The target was a DUF2922 domain-containing protein.

Target sequence: METLRYTYLYEVISTGEKSEFSQMATSKEEAAALIVARIADLEFTGEEDIKLGDLIAISKQVGDNYVACEGCAS

Starting antibody Fv, numbered sequentially along each chain: VH: EVQLVQSGAEVKKPGESLKISCKGSGYTFTKYSIGWVRQMPGKGLEWMGIINPHNSKTRYSPSFQGQVTISADKSISTAYLQWSSLKASDTAMYYCARISRRGEGPMFWGQGTLVTVSS VL: DIVMTQSPDSLAVSLGERATINCKSSQSLLYDGDDKNYLAWYQQKPGQPPKLLIYWASTRASGVPDRFSGSGSGTDFTLTISSLQAEDVAVYYCQQSYSLPLTFGQGTKVEIK

Predicted complex (target, then binder):
């Protein structure tokens, strides 16, 4: 199982804040769960307050850089 | 312009209750959390707790859990820090701060409220 | 809780000289999802609230003079004042925002030598 960086859009329902956030994970499903938990913590709110949007990027760490990972989406 | 204005200094006796305030202006109050910081005389800074004023969810630092109540009234853009029974050890300067997003430190701070508790 | 330890506790530096303050955290502040270190530096003068200088370890806050810079990653961080000015006499704090509770270092007092 390869660890990749997944980038999702999200919205904080209570504030209307919209942004993107990235997470290293072994699947898009794992990344989604970890992002929701992290953003809820960073926004001092519950996971139910976080609306996850589209997966907009998958990238692989190569040295000190991240490069687009074509074909990494399942 | 973003401002946080705190209530004035307080002189109290042990056992009395107290509620101090922090009023935010120049921004949408419910879009940012408010944190409270204690600074005992001659000592460093300590985070006490943080409130999300939209949903009133509050996170306390462990040493302050059960010792104070943090609340907010979003209709008047005000956060509160409250003691049911003050102790002499509560003598300190208390700051509120608007918590920035995504791990940026708070850039906007209240002017501080000095609380003196003595018999 | 993440413990933040500053060194030295106090520092005396001649005007125009470099001041260096170190901060160590009891665990890494680097979040691998966004590659940010959740570390900030504050300046506090007597009778005033803290003033944010640096966030994400090395990003200077708006309006902060260029002589202030932050560096480091993981558990070891440094605040540098490249040419100390008289108005820089203050207590400096590091603070982590990686996890709750948010915690400060004990502070470093900077004085003119």
């Amino acid at each position: 199982m390869e660890t990749l960086r997944y980038t999702y859009l999200y919205e904080v329902i209570s504030t209307g804040e919209k942004s993107e956030f990235s997470q290293m994970a072994t699947s898009k499903e794992e990344a989604a769960a970890l992002i929701v938990a992290r953003i809820a913590d960073l926004e001092f709110t519950g996971e139910e307050d976080i609306k996850l949007g589209d997966l907009i990027a998958i990238s692989k760490q190569v040295g000190d850089n991240y490069v687009a990972c074509e074909g990494c989406a399942s | 312009e973003v401002q946080l204005v705190q209530s004035g200094a307080e002189v109290k006796k042990p056992g009395e209750s107290l509620k101090i305030s922090c009023k935010g202006s120049g921004y949408t109050f419910t879009k940012y959390s408010i944190g409270w910081v204690r600074q005992m005389p001659g000592k460093g800074l300590e985070w006490m707790g943080i409130i999300n004023p939209h949903n009133s969810k509050t996170r306390y630092s462990p040493s302050f859990q059960g010792q104070v109540t943090i609340s907010a009234d979003k209709s008047i853009s005000t956060a509160y820090l409250q003691w049911s029974s003050l102790k002499a050890s509560d003598t300190a300067m208390y700051y509120c701060a608007r918590i920035s997003r995504r791990g940026e430190g708070p850039m906007f701070w209240g002017q501080g409220t000095l609380v003196t508790v003595s018999s | 809780d993440i413990v933040m330890t500053q060194s030295p506790d106090s520092l005396a530096v001649s005007l125009g000289e470099r001041a260096t303050i170190n901060c160590k955290s009891s665990q890494s502040l680097l979040y691998d999802g966004d590659d940010k270190n959740y570390l900030a530096w504050y300046q506090q003068k007597p009778g005033q609230p803290p003033k944010l200088l640096i966030y994400w370890a090395s990003t200077r806050a708006s309006g902060v003079p260029d002589r202030f810079s932050g560096s480091g990653s993981g558990t070891d961080f440094t605040l540098t004042i490249s040419s100390l000015q008289a108005e820089d006499v203050a207590v400096y704090y590091c603070q982590q925002s990686y996890s709750l509770p948010l915690t400060f270092g004990q502070g470093t007092k900077v004085e003119i030598k």

All structures and binding outcomes described here were predicted computationally, and none was measured.

The first design combined heavy-chain I50H with light-chain D35S and Y98R, and predicted affinity stayed about level. His50 lay against target Phe44, as isoleucine had, while Ser35 gave up a salt bridge to target Arg5. Arg98 kept the backbone hydrogen bond to target Arg38 but brought a like charge close to it. New heavy-chain contacts, including Trp47 on target Phe44, may have offset these costs and others lost at target Thr45. The starting antibody remained the working design.

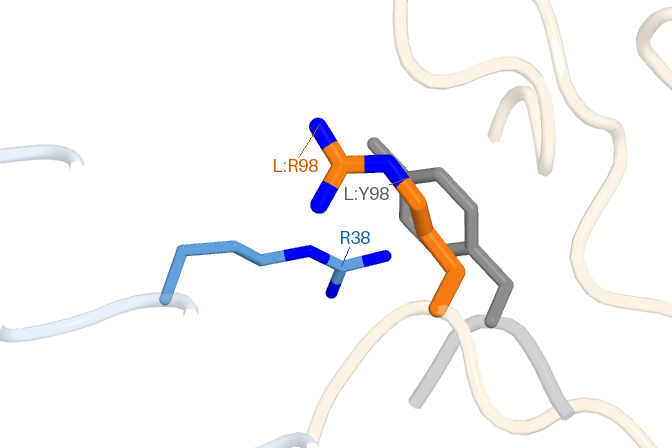
Light-chain Y98R near target Arg38, with the old side chain in gray, the new one in orange and the target in blue. Dashes in these pictures mark polar contacts in a single prediction; a bond that most other predictions lack is treated as absent in the text.

With light-chain D32N and Y38H, predicted affinity fell sharply. Asp32 had rested on target Met24, and Tyr38 on target Leu42. Histidine is smaller and more polar than tyrosine and may have covered the leucine less well, but the complex was too uncertain to show new contacts.

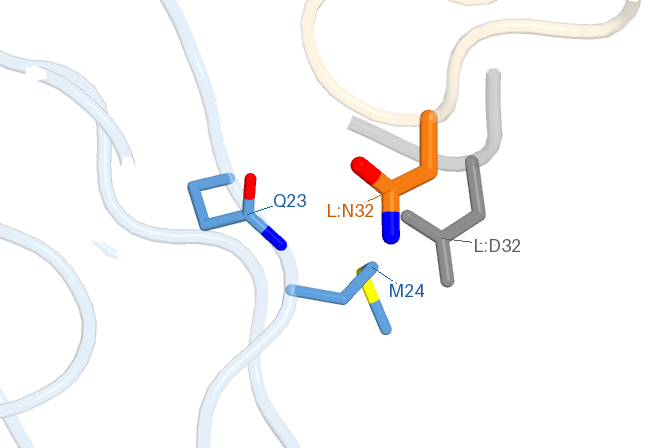
Light-chain D32N, laid onto the earlier pose, with target Gln23 and Met24.

Heavy-chain R102D with light-chain G33K brought a large fall in predicted affinity, and no reliable binding mode emerged. Arg102 had hydrogen-bonded to target Tyr10 and Ser19 and lain against target Phe21, a reach that aspartate cannot match. Gly33 had bonded through its backbone to target Arg5, where lysine would add both bulk and a like charge.

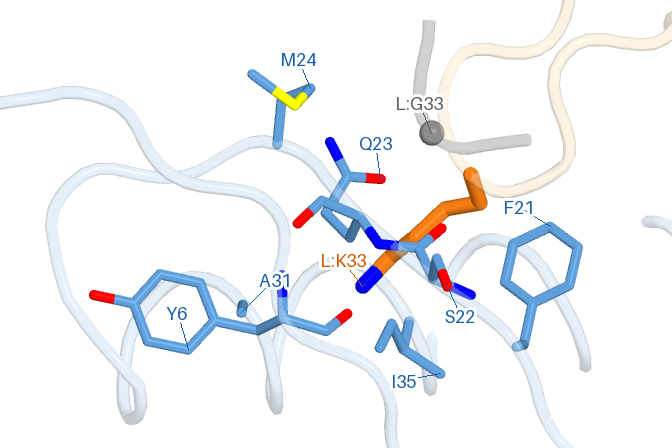
Light-chain G33K, laid onto the earlier pose, with target residues including Phe21, Ser22, Gln23 and Met24.

Predicted affinity fell when heavy-chain R102E was joined by light-chain D35S and L100I. Glu102 made no lasting contact with the target, Ser35 only grazed target Arg5, and Ile100 preserved the packing on target Phe44. Since D35S had been tolerated in the first design, losing the arginine seemed the likelier cause.

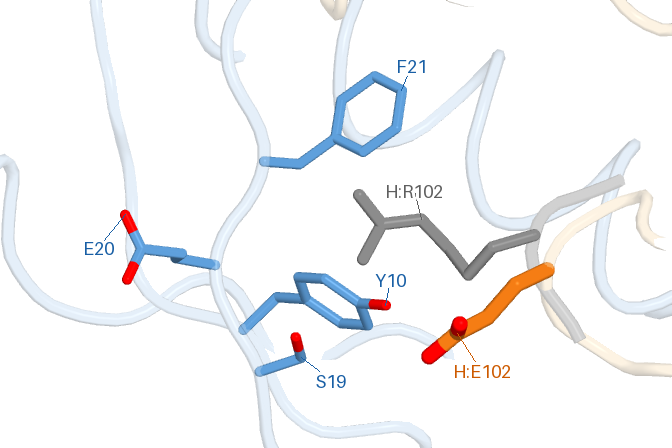
Heavy-chain R102E with target Tyr10, Ser19, Glu20 and Phe21.

Next came heavy-chain S33P and R102N with light-chain G33L, and predicted affinity fell steeply. The antibody could not be placed with confidence. Asparagine can form hydrogen bonds but lacks arginine's length and charge. Proline beside target Phe44 and leucine in place of a flexible glycine might also have altered their loops.

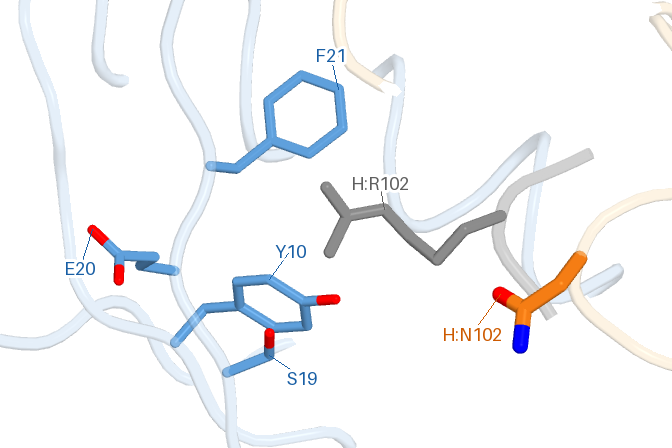
Heavy-chain R102N with target Tyr10, Ser19, Glu20 and Phe21.

Heavy-chain K57Q and R102I, together with light-chain D35G, lowered predicted affinity. Gln57 stayed on target Thr45 and added hydrogen bonds to target Glu48 and the Gly46 backbone. However, Ile102 left the arginine's partners for target Leu42, and Gly35 lost hold of target Arg5. The new contacts apparently did not repay those losses.

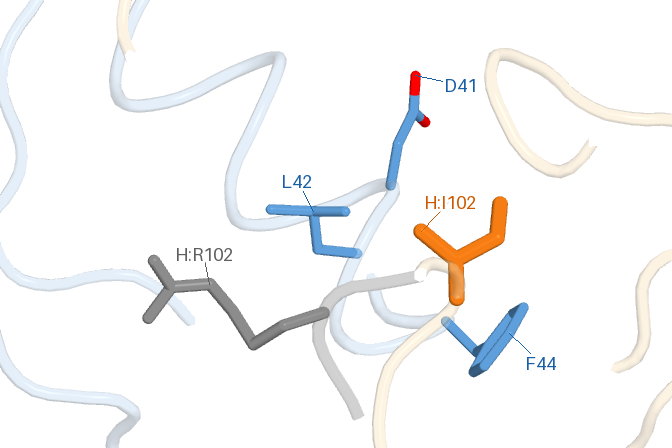
Heavy-chain R102I, with the old binder laid onto the new pose, beside target Asp41, Leu42 and Phe44.

For light-chain G33R and Y98D, the result was a large fall in predicted affinity and an unresolved binding mode. The original residues had made backbone hydrogen bonds, to target Arg5 and Arg38 respectively. Such bonds depend on loop shape, which either mutation could have disturbed, and Arg33 may also have repelled target Arg5.

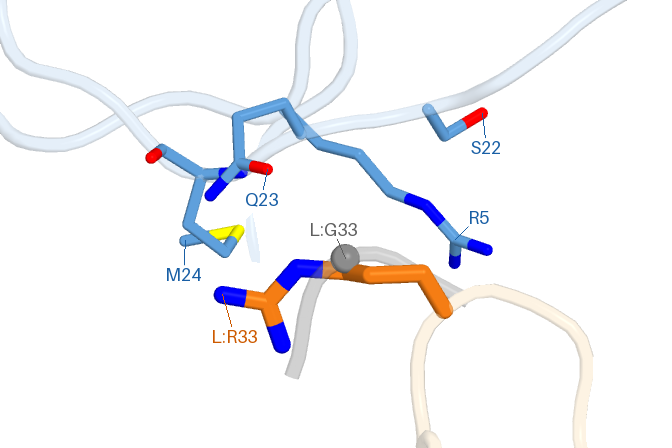
Light-chain G33R with target Arg5, Ser22, Gln23 and Met24.

Pairing light-chain Y31R with G33R sent predicted affinity far down. Tyr31 had packed against target Phe21 and Arg38 and hydrogen-bonded to target Gln23. No dependable complex was obtained, but exchanging that ring for a positive charge, and adding another nearby, plausibly conflicted with the target's own arginines.

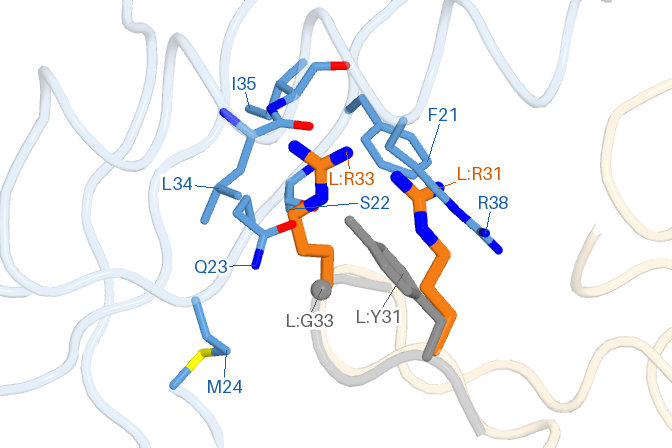
Light-chain Y31R and G33R, laid onto the earlier pose, with target residues including Phe21, Gln23 and Arg38.

A design carrying heavy-chain S33Y and R59M with light-chain Y98K fell in predicted affinity, and its placement was uncertain. Methionine could not reproduce the salt bridge from Arg59 to target Asp41. Tyr33 may have crowded target Phe44, where serine had fitted, and Lys98 would put a positive charge near target Arg38.

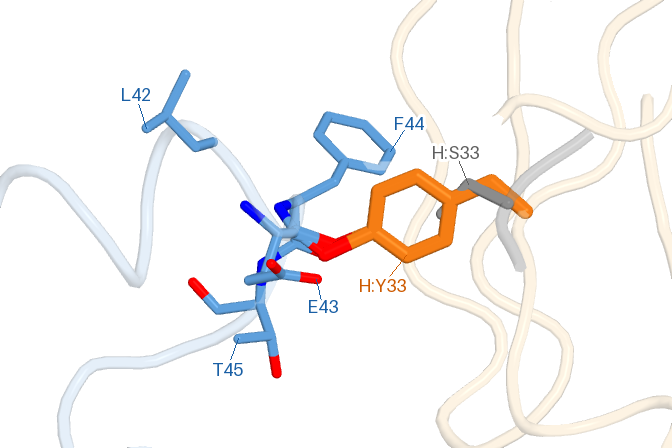
Heavy-chain S33Y with target Leu42, Glu43, Phe44 and Thr45.

Combining heavy-chain S33F with light-chain G33Y and D35N made predicted affinity fall heavily. Rings replaced small residues facing target Phe44 and Arg5, and Asn35 lacked the charge for a salt bridge to the latter. Crowding was a possible cause, though there was no trustworthy structure to confirm it.

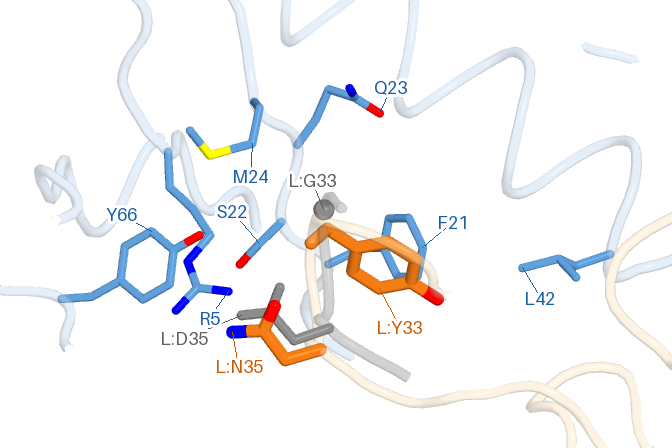
Light-chain G33Y and D35N, laid onto the earlier pose, with target residues including Arg5, Met24 and Tyr66.

Heavy-chain R101E with light-chain D34Y and Y38L produced a steep fall in predicted affinity and no settled binding mode. Arg101 had formed salt bridges with target Glu17 and Glu43, which a glutamate would be expected to repel. The other mutations enlarged a residue that only brushed target Phe21 and Ser22 and removed the ring covering target Leu42.

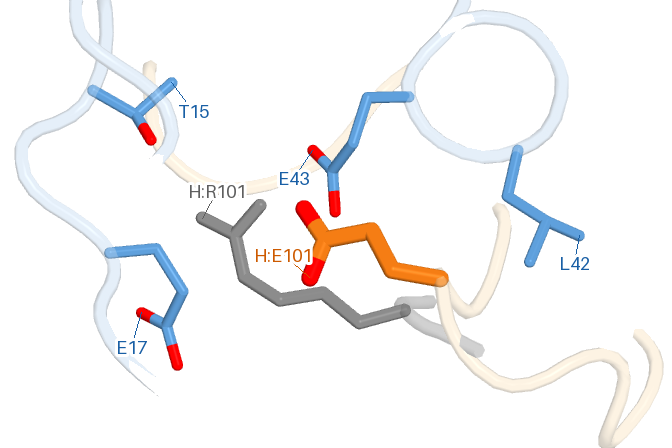
Heavy-chain R101E with target Thr15, Glu17, Leu42 and Glu43.

Under heavy-chain R101S and light-chain G33Y, predicted affinity fell. Ser101 scarcely reached target Glu17 and Glu43, so the salt bridges were gone. Tyr33 found room against target Met24 but lost the backbone bond to target Arg5, and heavy-chain Ser33 stopped packing on target Phe44. The added packing seemed a poor trade for these contacts.

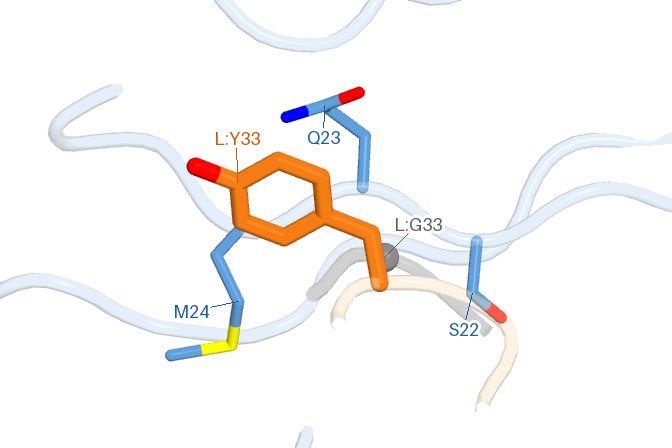
Light-chain G33Y with target Ser22, Gln23 and Met24.

Heavy-chain R59Q and R101Y plus light-chain D34V led to a fall in predicted affinity. The binding mode was unclear, leaving the role of Val34 unknown. Both arginines had paired with acidic target residues, Arg59 with Asp41 and Arg101 with Glu17 and Glu43, and neutral replacements probably suited this surface less well.

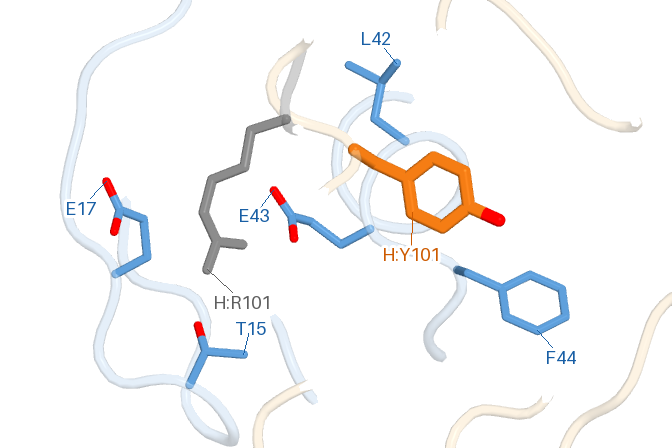
Heavy-chain R101Y with target Thr15, Glu17, Leu42, Glu43 and Phe44.

With heavy-chain S33N and H54Y and light-chain L102Y, predicted affinity rose. Asn33 kept the packing on target Phe44 and added a hydrogen bond to the target Glu43 backbone. Tyr54 still rested on target Ser14 but lost histidine's hydrogen bond, and light-chain position 102 had no persistent contact before or after. Heavy-chain Asn52 and Lys57 closed in on target Phe44, with Asn52 bonding to its backbone, while contacts to target Thr45 and the salt bridge to target Asp41 were lost. A closer fit around Phe44 may explain the rise, though no single mutation could be credited. All three were carried forward as the working design.

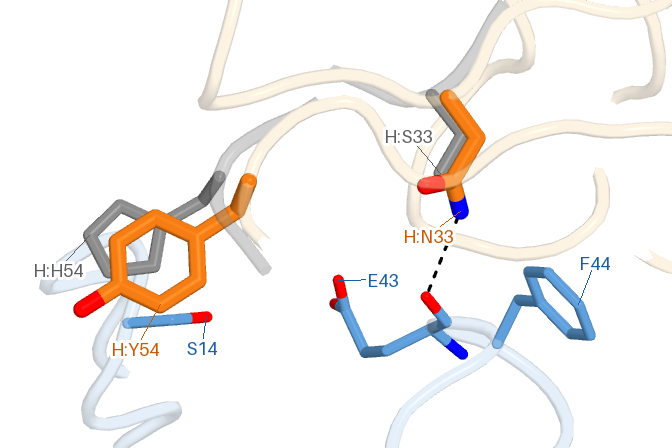
Heavy-chain S33N and H54Y with target Ser14, Glu43 and Phe44.

On that background, heavy-chain Y54Q and light-chain Y31H made predicted affinity fall. Gln54 made only slight contact with target Ser14. His31 retained the hydrogen bond to target Gln23 and the packing on target Phe21 and Arg38, but no longer packed against Gln23. Both tyrosines appeared to offer surface that their smaller replacements could not.

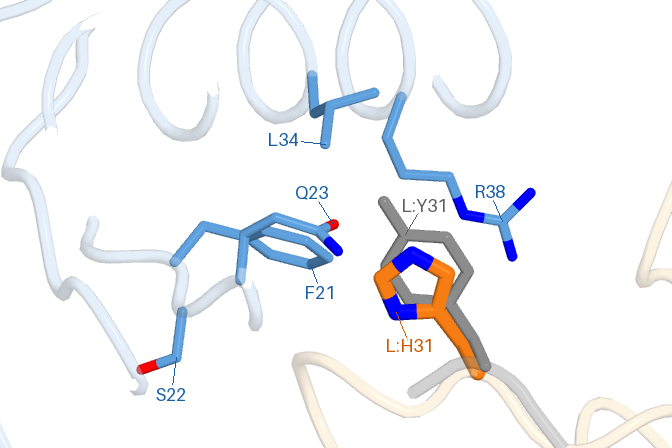
Light-chain Y31H with target Phe21, Ser22, Gln23, Leu34 and Arg38.

Predicted affinity rose with heavy-chain T58Q and S100G. Local contacts did not explain this, as position 58 still only skimmed target Phe44 and position 100 still had no regular partner. Glycine may have let its loop settle differently, since heavy-chain Arg102 gained a hydrogen bond to target Tyr10 and a backbone bond to target Glu43. Meanwhile, heavy-chain Arg101 stopped packing on Glu43 and light-chain Asp35 lost its salt bridge to target Arg5. Both mutations joined the working design.

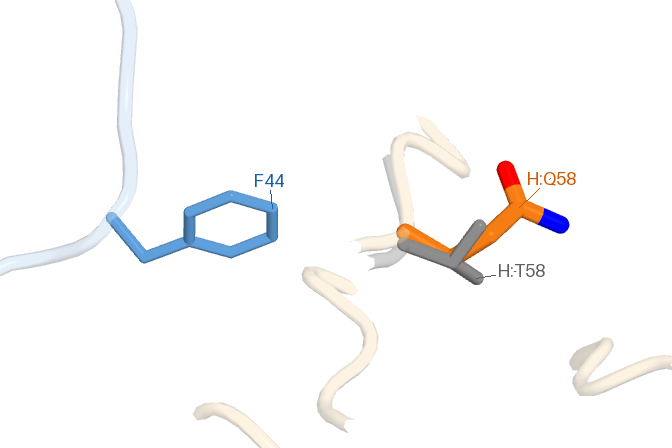
Heavy-chain T58Q with target Phe44.

Heavy-chain N33D with light-chain Y31F caused a large fall in predicted affinity. Both kept their packing, but Asp33 lost the hydrogen bond to the target Glu43 backbone and Phe31 lost the one to target Gln23. Each mutation removed a hydrogen-bond donor, and aspartate added negative charge near an acidic residue, which probably mattered more than light-chain Asp35 regaining its salt bridge to target Arg5.

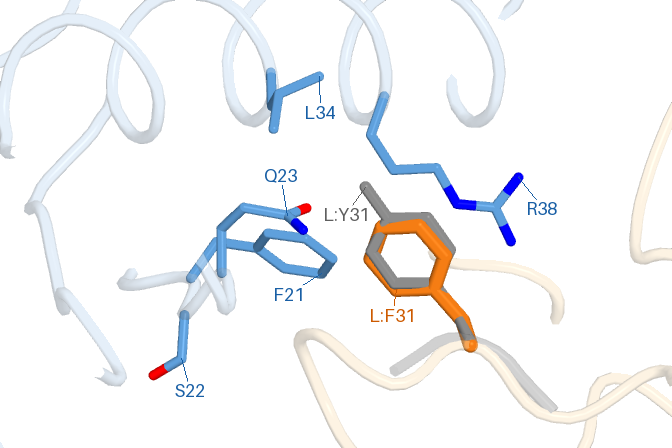
Light-chain Y31F with target Phe21, Ser22, Gln23, Leu34 and Arg38.

The best design overall carried heavy-chain S33N, H54Y, T58Q and S100G and light-chain L102Y. Its predicted affinity was far above that of the starting antibody, and its interface was modelled with confidence.

Final sequence: VH: EVQLVQSGAEVKKPGESLKISCKGSGYTFTKYNIGWVRQMPGKGLEWMGIINPYNSKQRYSPSFQGQVTISADKSISTAYLQWSSLKASDTAMYYCARIGRRGEGPMFWGQGTLVTVSS VL: DIVMTQSPDSLAVSLGERATINCKSSQSLLYDGDDKNYLAWYQQKPGQPPKLLIYWASTRASGVPDRFSGSGSGTDFTLTISSLQAEDVAVYYCQQSYSLPYTFGQGTKVEIK

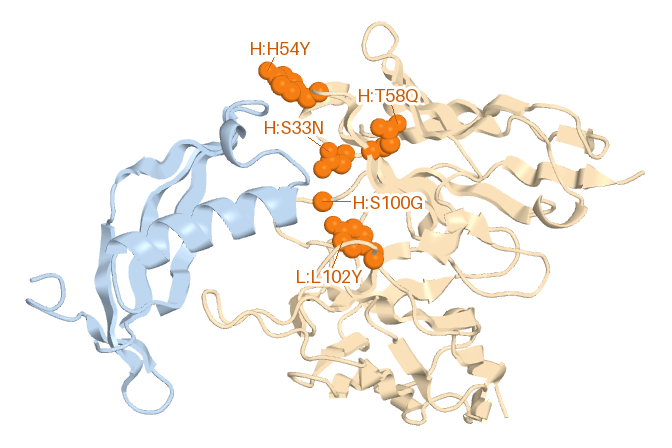
The final complex, with the target in pale blue, the binder in pale orange and side chains that differ from the start as orange spheres.

Because mutations always came in groups, preferences at single positions remained inferences. The predictions favored enclosing target Phe44 with heavy-chain Asn33, Ile50, Asn52, Lys57 and Arg59 and light-chain Leu100, the asparagines also bonding to the target backbone. They favored long, positive side chains at heavy-chain 101, for target Glu17, and at heavy-chain 102, for target Tyr10, Glu20 and Phe21. Tyrosine suited heavy-chain 54 against target Ser14, light-chain 38 against target Arg38 and Leu42, and light-chain 31, where the ring met target Phe21 and Arg38 and the hydroxyl could bond to target Gln23.

The predictions also favored preserving the backbone bonds from light-chain Gly33 to target Arg5 and from light-chain Tyr98 to target Arg38, whereas the salt bridges to target Arg5 and Asp41 appeared dispensable. They argued against replacing heavy-chain Arg101 or Arg102, adding a side chain at light-chain 33, changing light-chain Tyr31, or putting a ring or an acid at heavy-chain 33.